# Mutating a minibinder against a TIGR04454 family lipoprotein

The binder covered a largely helical surface of a TIGR04454 family lipoprotein from a Leptospiraceae bacterium. Leucines, methionines, a valine and a phenylalanine formed a nonpolar patch there, bordered by lysines, glutamates and asparagines. The 68-residue minibinder met this surface mainly through its second and fourth helices.

Target sequence: MKHLSLSILLLLAITVFNCKDQSVSSAECTPVVQSMLGNFGDMNPNATDEEKEKAKVMLTPVLQKECESGKYKLECLKSAKSIAELQNCKN

Starting binder sequence: EEELIELVDKAEDPLIMVAVVYGAVFDKENSKRTTIRIIERVIRKFREEGKDEYVEELEEFLEYVKRN

Predicted complex (target, then binder):
Amino acid sequence: MKHLSLSILLLLAITVFNCKDQSVSSAECTPVVQSMLGNFGDMNPNATDEEKEKAKVMLTPVLQKECESGKYKLECLKSAKSIAELQNCKN
Amino acid sequence: EEELIELVDKAEDPLIMVAVVYGAVFDKENSKRTTIRIIERVIRKFREEGKDEYVEELEEFLEYVKRN
């Protein structure tokens, strides 16, 4: 039992630290950006694998920084399949 | 087409502008010249907003598009 209260305190501390002024971490944004690029590819089915890879390499830095800015709802970014839906993802 | 340029002109967020660039590049109905114009419009807006880091990335992509 002596370790139970320490674990509870750690869980509470983690939740308190998550409450304010969110820039989003790079690690959290990486899968979000990959999901967005996958969705963009699905919107453009005629693109070749080479074209998709080039766009991914060149556009990922911009998408990553936008995600990290915290201006957007991350689950919305992951699921949006149109420009209109992306416009609705802003906090 | 002109609808894509209008979307770029109205967009306030860089994420939306990049989504438009992606769509323009891979829409086989767009001419290469139209695609270049869309990318150049986005680059100009990023410069005006002071987003020099994004400008650098998009200029490299523009050169790729011109070459291919």

All structures and outcomes here were computed predictions, not laboratory measurements. Each variant carried a single binder mutation and was compared with the reference, meaning the best design up to that point.

## Ala19→Gly

Ala19, in the binder's second helix, rested against target Phe40. With glycine in its place, the variant came out behind in the prediction. Gly19 only grazed Phe40 and Ile83, and binder Glu60 lost touch with target Met58. Removing the methyl group probably cost some packing, and glycine also tends to destabilize helices.

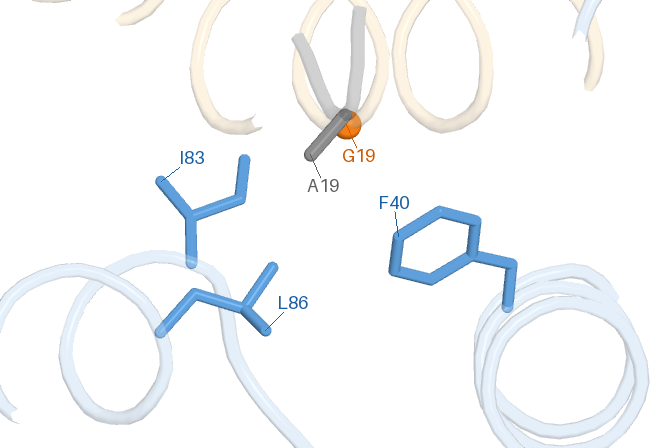
Ala19→Gly near target Phe40, Ile83 and Leu86, with the old side chain in gray, the new one in orange and target residues in blue. Dashes in these pictures mark polar contacts in a single prediction; a bond that most other predictions lack is treated as absent in the text.

## Leu15→Arg

Leu15, early in the same helix, sat among target Met36, Glu66, Tyr72, Leu77 and Leu86. The arginine variant was predicted to bind far more weakly. It could not be placed on the target reliably, so its contacts were unknown. A long, charged side chain was likely a poor match for this mostly nonpolar pocket, even with Glu66 nearby.

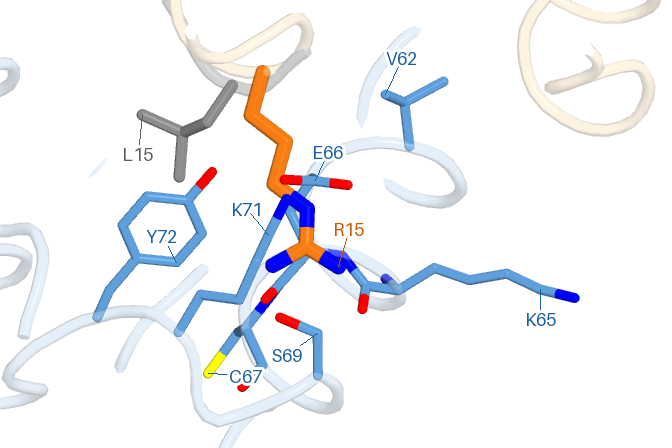
Leu15→Arg overlaid on the reference pose, near target Val62, Lys65, Glu66, Lys71 and Tyr72.

## Ala19→Asn

Here the alanine facing target Phe40 became a larger, polar residue. The prediction was essentially unchanged, and the starting design remained the reference. Asn19 leaned against target Leu86 instead. Among other shifts, binder Tyr22 gained a hydrogen bond to the backbone of target Leu37, while binder Asp13 lost its salt bridge to target Lys71. Position 19 seemed to tolerate a modest side chain better than having none.

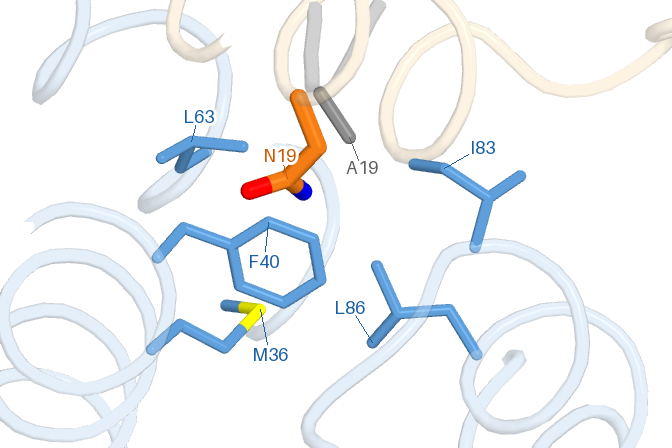
Ala19→Asn beside target Met36, Phe40, Ile83 and Leu86.

## Phe26→Leu

Phe26, toward the end of the binder's second helix, touched target Asn44, Ala47, Glu51 and Ala55. Leucine came out far ahead in the prediction, and this variant became the reference.

Leu26 kept Asn44, Ala47 and Glu51 as neighbors and exchanged Ala55 for Lys52. Elsewhere, binder Val21 reached target Leu59, binder Glu57 reached Val62, and binder Tyr64 reached Met58. The binder-to-target pairs Asp13–Lys71, Ala19–Phe40 and Tyr22–Asn44 were lost. A smaller, more flexible side chain may have fitted this partly polar edge better than a rigid ring, letting both helices settle onto the nonpolar patch.

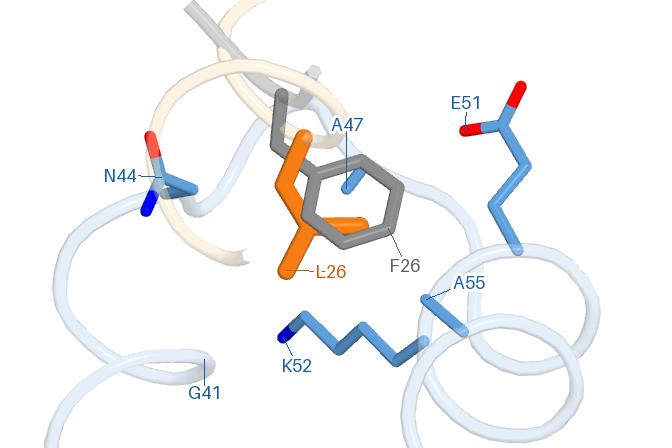
Phe26→Leu among target Asn44, Ala47, Glu51, Lys52 and Ala55.

## Leu15→Val

Valine shortened the binder side chain that lay among target Met36, Glu66, Tyr72, Leu77 and Leu86. The variant finished about level with the reference in the prediction and was not carried forward. Val15 no longer reached Leu77 but kept the other neighbors, and binder Ala19 regained target Phe40. Set beside the arginine result, this suggested that nonpolar character mattered more here than exact length.

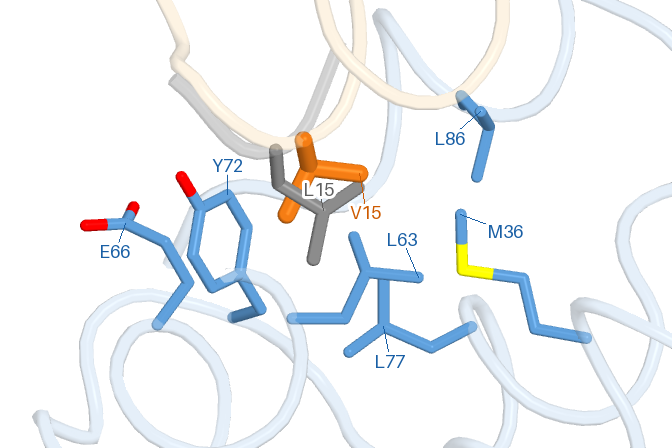
Leu15→Val with target Met36, Glu66, Tyr72, Leu77 and Leu86.

## Phe61→Tyr

Phe61, in the binder's fourth helix, lay across target Ala55, Met58 and Leu59. Adding a hydroxyl to its ring gave a variant predicted to bind more weakly. Tyr61 had the same neighbors. Binder Tyr64 lost target Met58, although binder Glu60 gained it and binder Tyr22 hydrogen-bonded to the backbone of target Leu37. The hydroxyl found no bonding partner on the target and may have been costly to hold against a nonpolar surface.

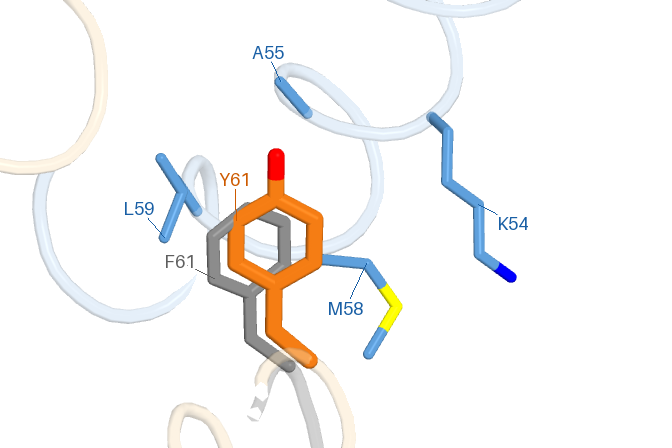
Phe61→Tyr against target Lys54, Ala55, Met58 and Leu59.

## Asp27→Asn

Asp27, in the loop after the binder's second helix, only brushed target Asn44. Replacing it with its neutral amide made no real difference to the prediction, so the reference stood. Asn27 made the same marginal contact. The charge at this peripheral position apparently contributed little.

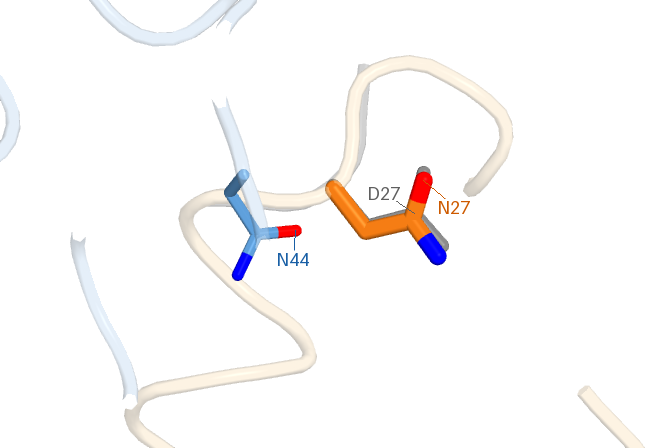
Asp27→Asn next to target Asn44.

## Tyr22→Trp

Tyr22 projected from the binder's second helix toward target Leu37, Phe40, Gly41, Ala55 and Leu59. With tryptophan, the design fell far behind in the prediction. Trp22 traded Gly41 for Lys56 and formed a hydrogen bond to the backbone of Phe40. Binder Ala19 regained Phe40, but binder Val21 lost target Leu59. These contacts alone did not explain so large a drop. The bulkier double ring may have wedged the helix out of its preferred position.

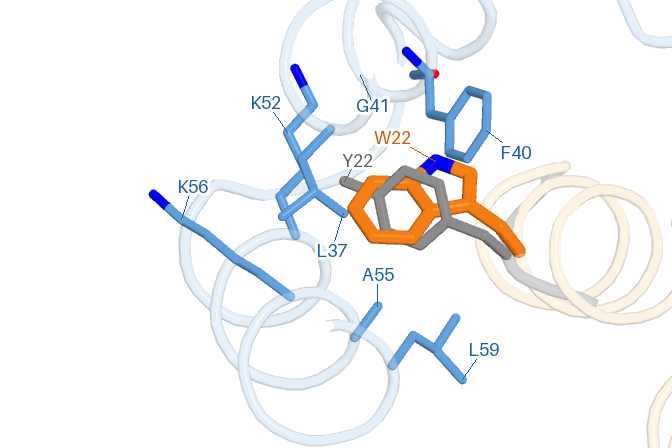
Tyr22→Trp among target Leu37, Phe40, Gly41, Ala55, Lys56 and Leu59.

## Pro14→Ala

Pro14, at the start of the binder's second helix, touched target Glu66. The alanine variant was predicted to bind more tightly and became the reference, with Leu26 retained. Ala14 still touched Glu66, and the backbone of neighboring binder Leu15 now hydrogen-bonded to that glutamate. The first turn of a helix has unpaired amide groups that suit an acidic partner, and removing the proline ring may have let this turn approach more comfortably.

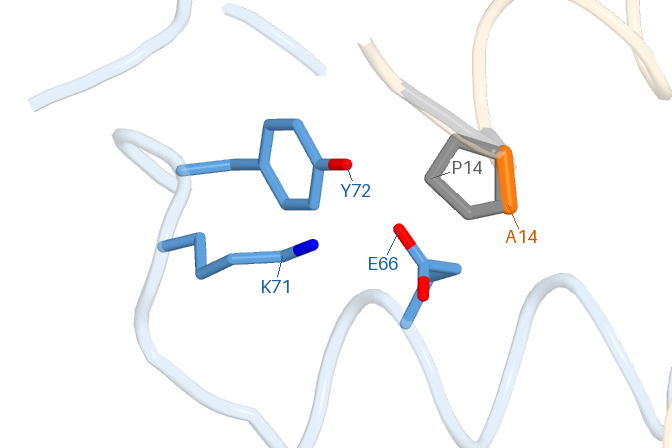
Pro14→Ala near target Glu66, Lys71 and Tyr72.

## Leu15→Val

This mutation was repeated on the new reference, where binder Leu15 contacted target Met36, Glu66, Tyr72, Leu77 and Leu86 and made the backbone hydrogen bond. Predicted binding stayed about the same, and leucine was kept.

Val15 retained only Met36 and Tyr72, and the bond to Glu66 disappeared. Target Ile83 switched from binder Val20 to Ile16, binder Ala19 met target Phe40, and binder Tyr22 bonded to the backbone of target Lys52. These shifts may have compensated, but the result also cautioned against attributing the Ala14 gain wholly to the Glu66 bond.

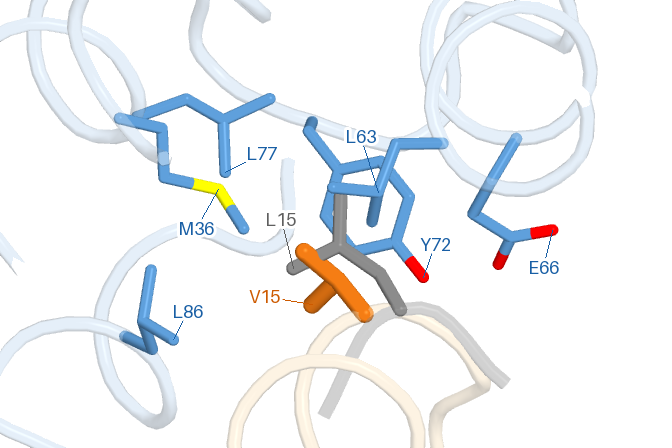
Leu15→Val with target Met36, Leu63, Glu66, Tyr72, Leu77 and Leu86.

## Ile16→Val

Binder Ile16, also in the second helix, lay against target Leu86 and Gln87. Trimming it to valine left the variant even with the reference in the prediction, and the mutation was not adopted. Val16 reached the same residues, so the extra carbon of isoleucine seemed dispensable.

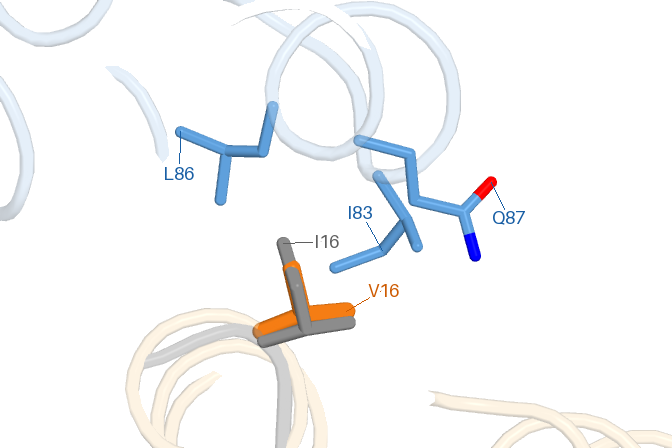
Ile16→Val beside target Ile83, Leu86 and Gln87.

## Phe61→Tyr

Tyrosine was tried again in place of the binder ring covering target Ala55, Met58 and Leu59, now with Ala14 present. The variant came out behind in the prediction. Tyr61 added a contact with target Lys54. As before, binder Tyr22 bonded to the backbone of target Leu37 and binder Tyr64 lost target Met58. The repeated pattern suggested that the hydroxyl was unwelcome here, perhaps because it also disturbed the packing around Met58.

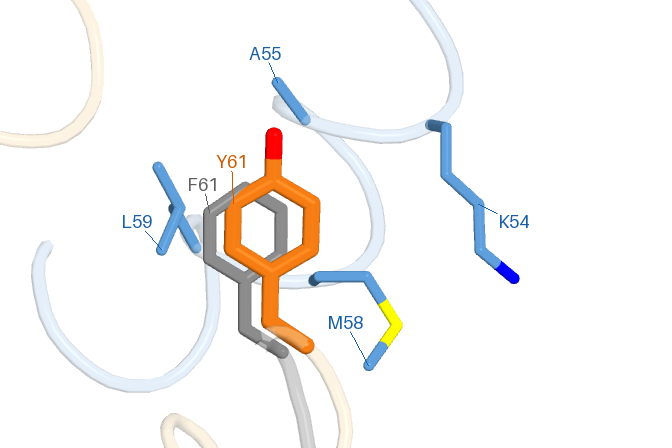
Phe61→Tyr with target Lys54, Ala55, Met58 and Leu59.

## Gly23→Asn

Gly23, in the binder's second helix, made only glancing contact with target Asn44. Asparagine neither raised nor lowered predicted binding appreciably, and glycine stayed. Asn23 hydrogen-bonded to Asn44, while binder Leu15 lost target Met36. The lost packing may have offset the new bond, or the bond may simply have replaced equally good ones to water.

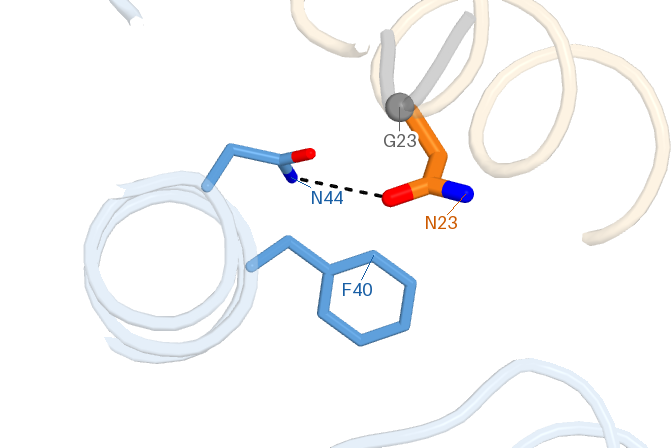
Gly23→Asn near target Phe40 and Asn44.

## Leu58→Phe

In the reference, Leu58 of the binder's fourth helix only just reached target Leu59 and Val62. The phenylalanine variant was predicted to bind more weakly. Phe58 made fuller contact with both residues, so the contacts offered no explanation. The ring may have crowded the space between the binder's own helices and the target.

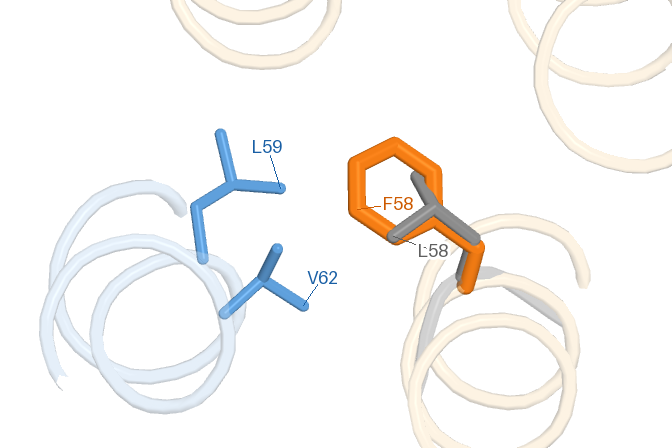
Leu58→Phe facing target Leu59 and Val62.

## Val18→Asn

Val18, in the binder's second helix, nestled against target Leu59, Val62 and Leu63. Asparagine put the design far behind in the prediction. No dependable bound arrangement emerged from which to read contacts. Although close to valine in size, asparagine would probably have had to shed water and bury its amide among side chains unable to hydrogen-bond with it.

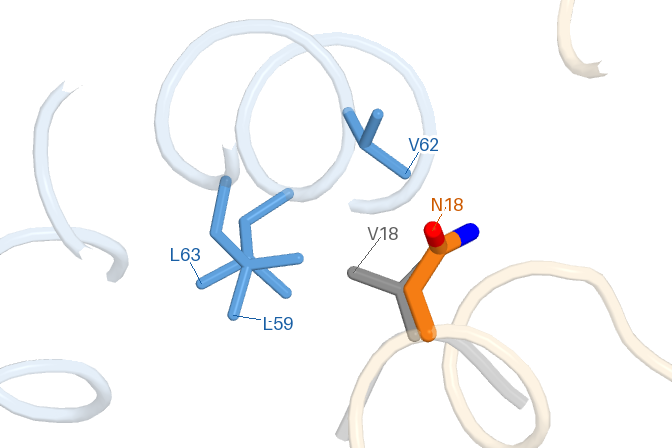
Val18→Asn with target Leu59, Val62 and Leu63.

## Glu60→Gln

Glu60, in the binder's fourth helix, lay at the fringe of the interface and skimmed target Met58. Glutamine left the prediction much as it was, and the reference was unchanged. Gln60 touched Met58 just as lightly. As at position 27, a negative charge with no evident partner on the target seemed to matter little.

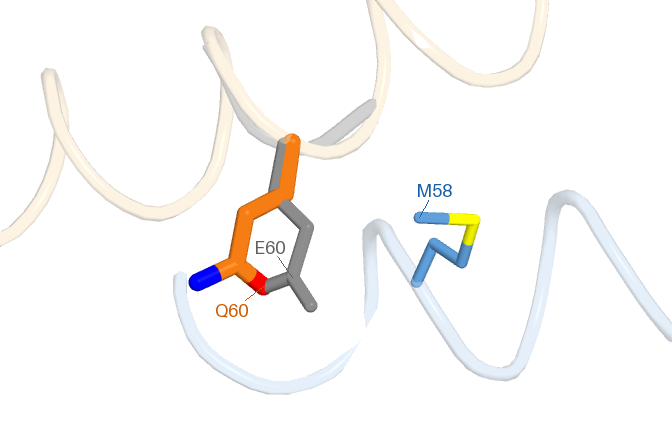
Glu60→Gln next to target Met58.

## The final design

The best design overall carried Phe26→Leu and Pro14→Ala. It came out far ahead of the starting binder in the prediction, and its interface was modelled with confidence.

Final binder sequence: EEELIELVDKAEDALIMVAVVYGAVLDKENSKRTTIRIIERVIRKFREEGKDEYVEELEEFLEYVKRN

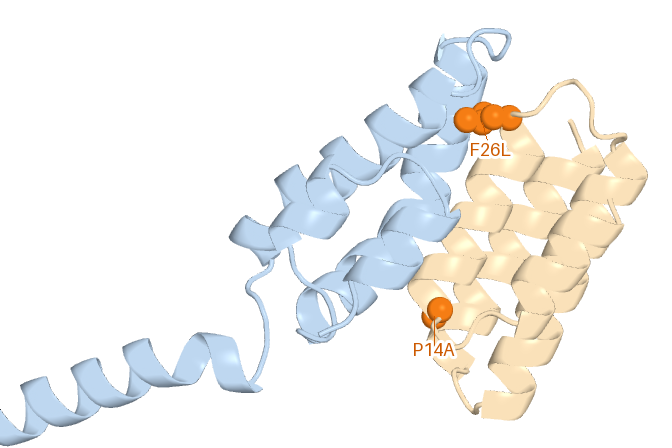
The whole final complex, with the target in pale blue, the binder in pale orange and the side chains that differ from the start as orange spheres.

## What the predictions favored for this target

The predictions favored a nonpolar center with closely fitted side chains. Binder position 18 suited valine against target Leu59, Val62 and Leu63. Position 15 accepted leucine or valine in the pocket around target Met36 and Tyr72, and position 16 accepted isoleucine or valine against target Leu86. Binder Tyr22 near target Phe40 and binder Phe61 over target Ala55, Met58 and Leu59 supplied the aromatic packing.

At the edges, the predictions favored leucine over phenylalanine at binder position 26 and alanine over proline at 14, beside target Glu66. Asparagine at 19 or 23 and neutral amides at 27 or 60 made little difference. The modelled rim also held salt bridges from binder Asp13, Lys28 and Glu53 to target Lys90, Glu51 and Lys65, respectively, though those binder positions were never mutated.

The mutations to avoid, by prediction, were arginine at 15, asparagine at 18 and tryptophan at 22, followed by glycine at 19, phenylalanine at 58 and tyrosine at 61. Extra bulk or an extra hydrogen bond was no assurance of tighter predicted binding on this surface.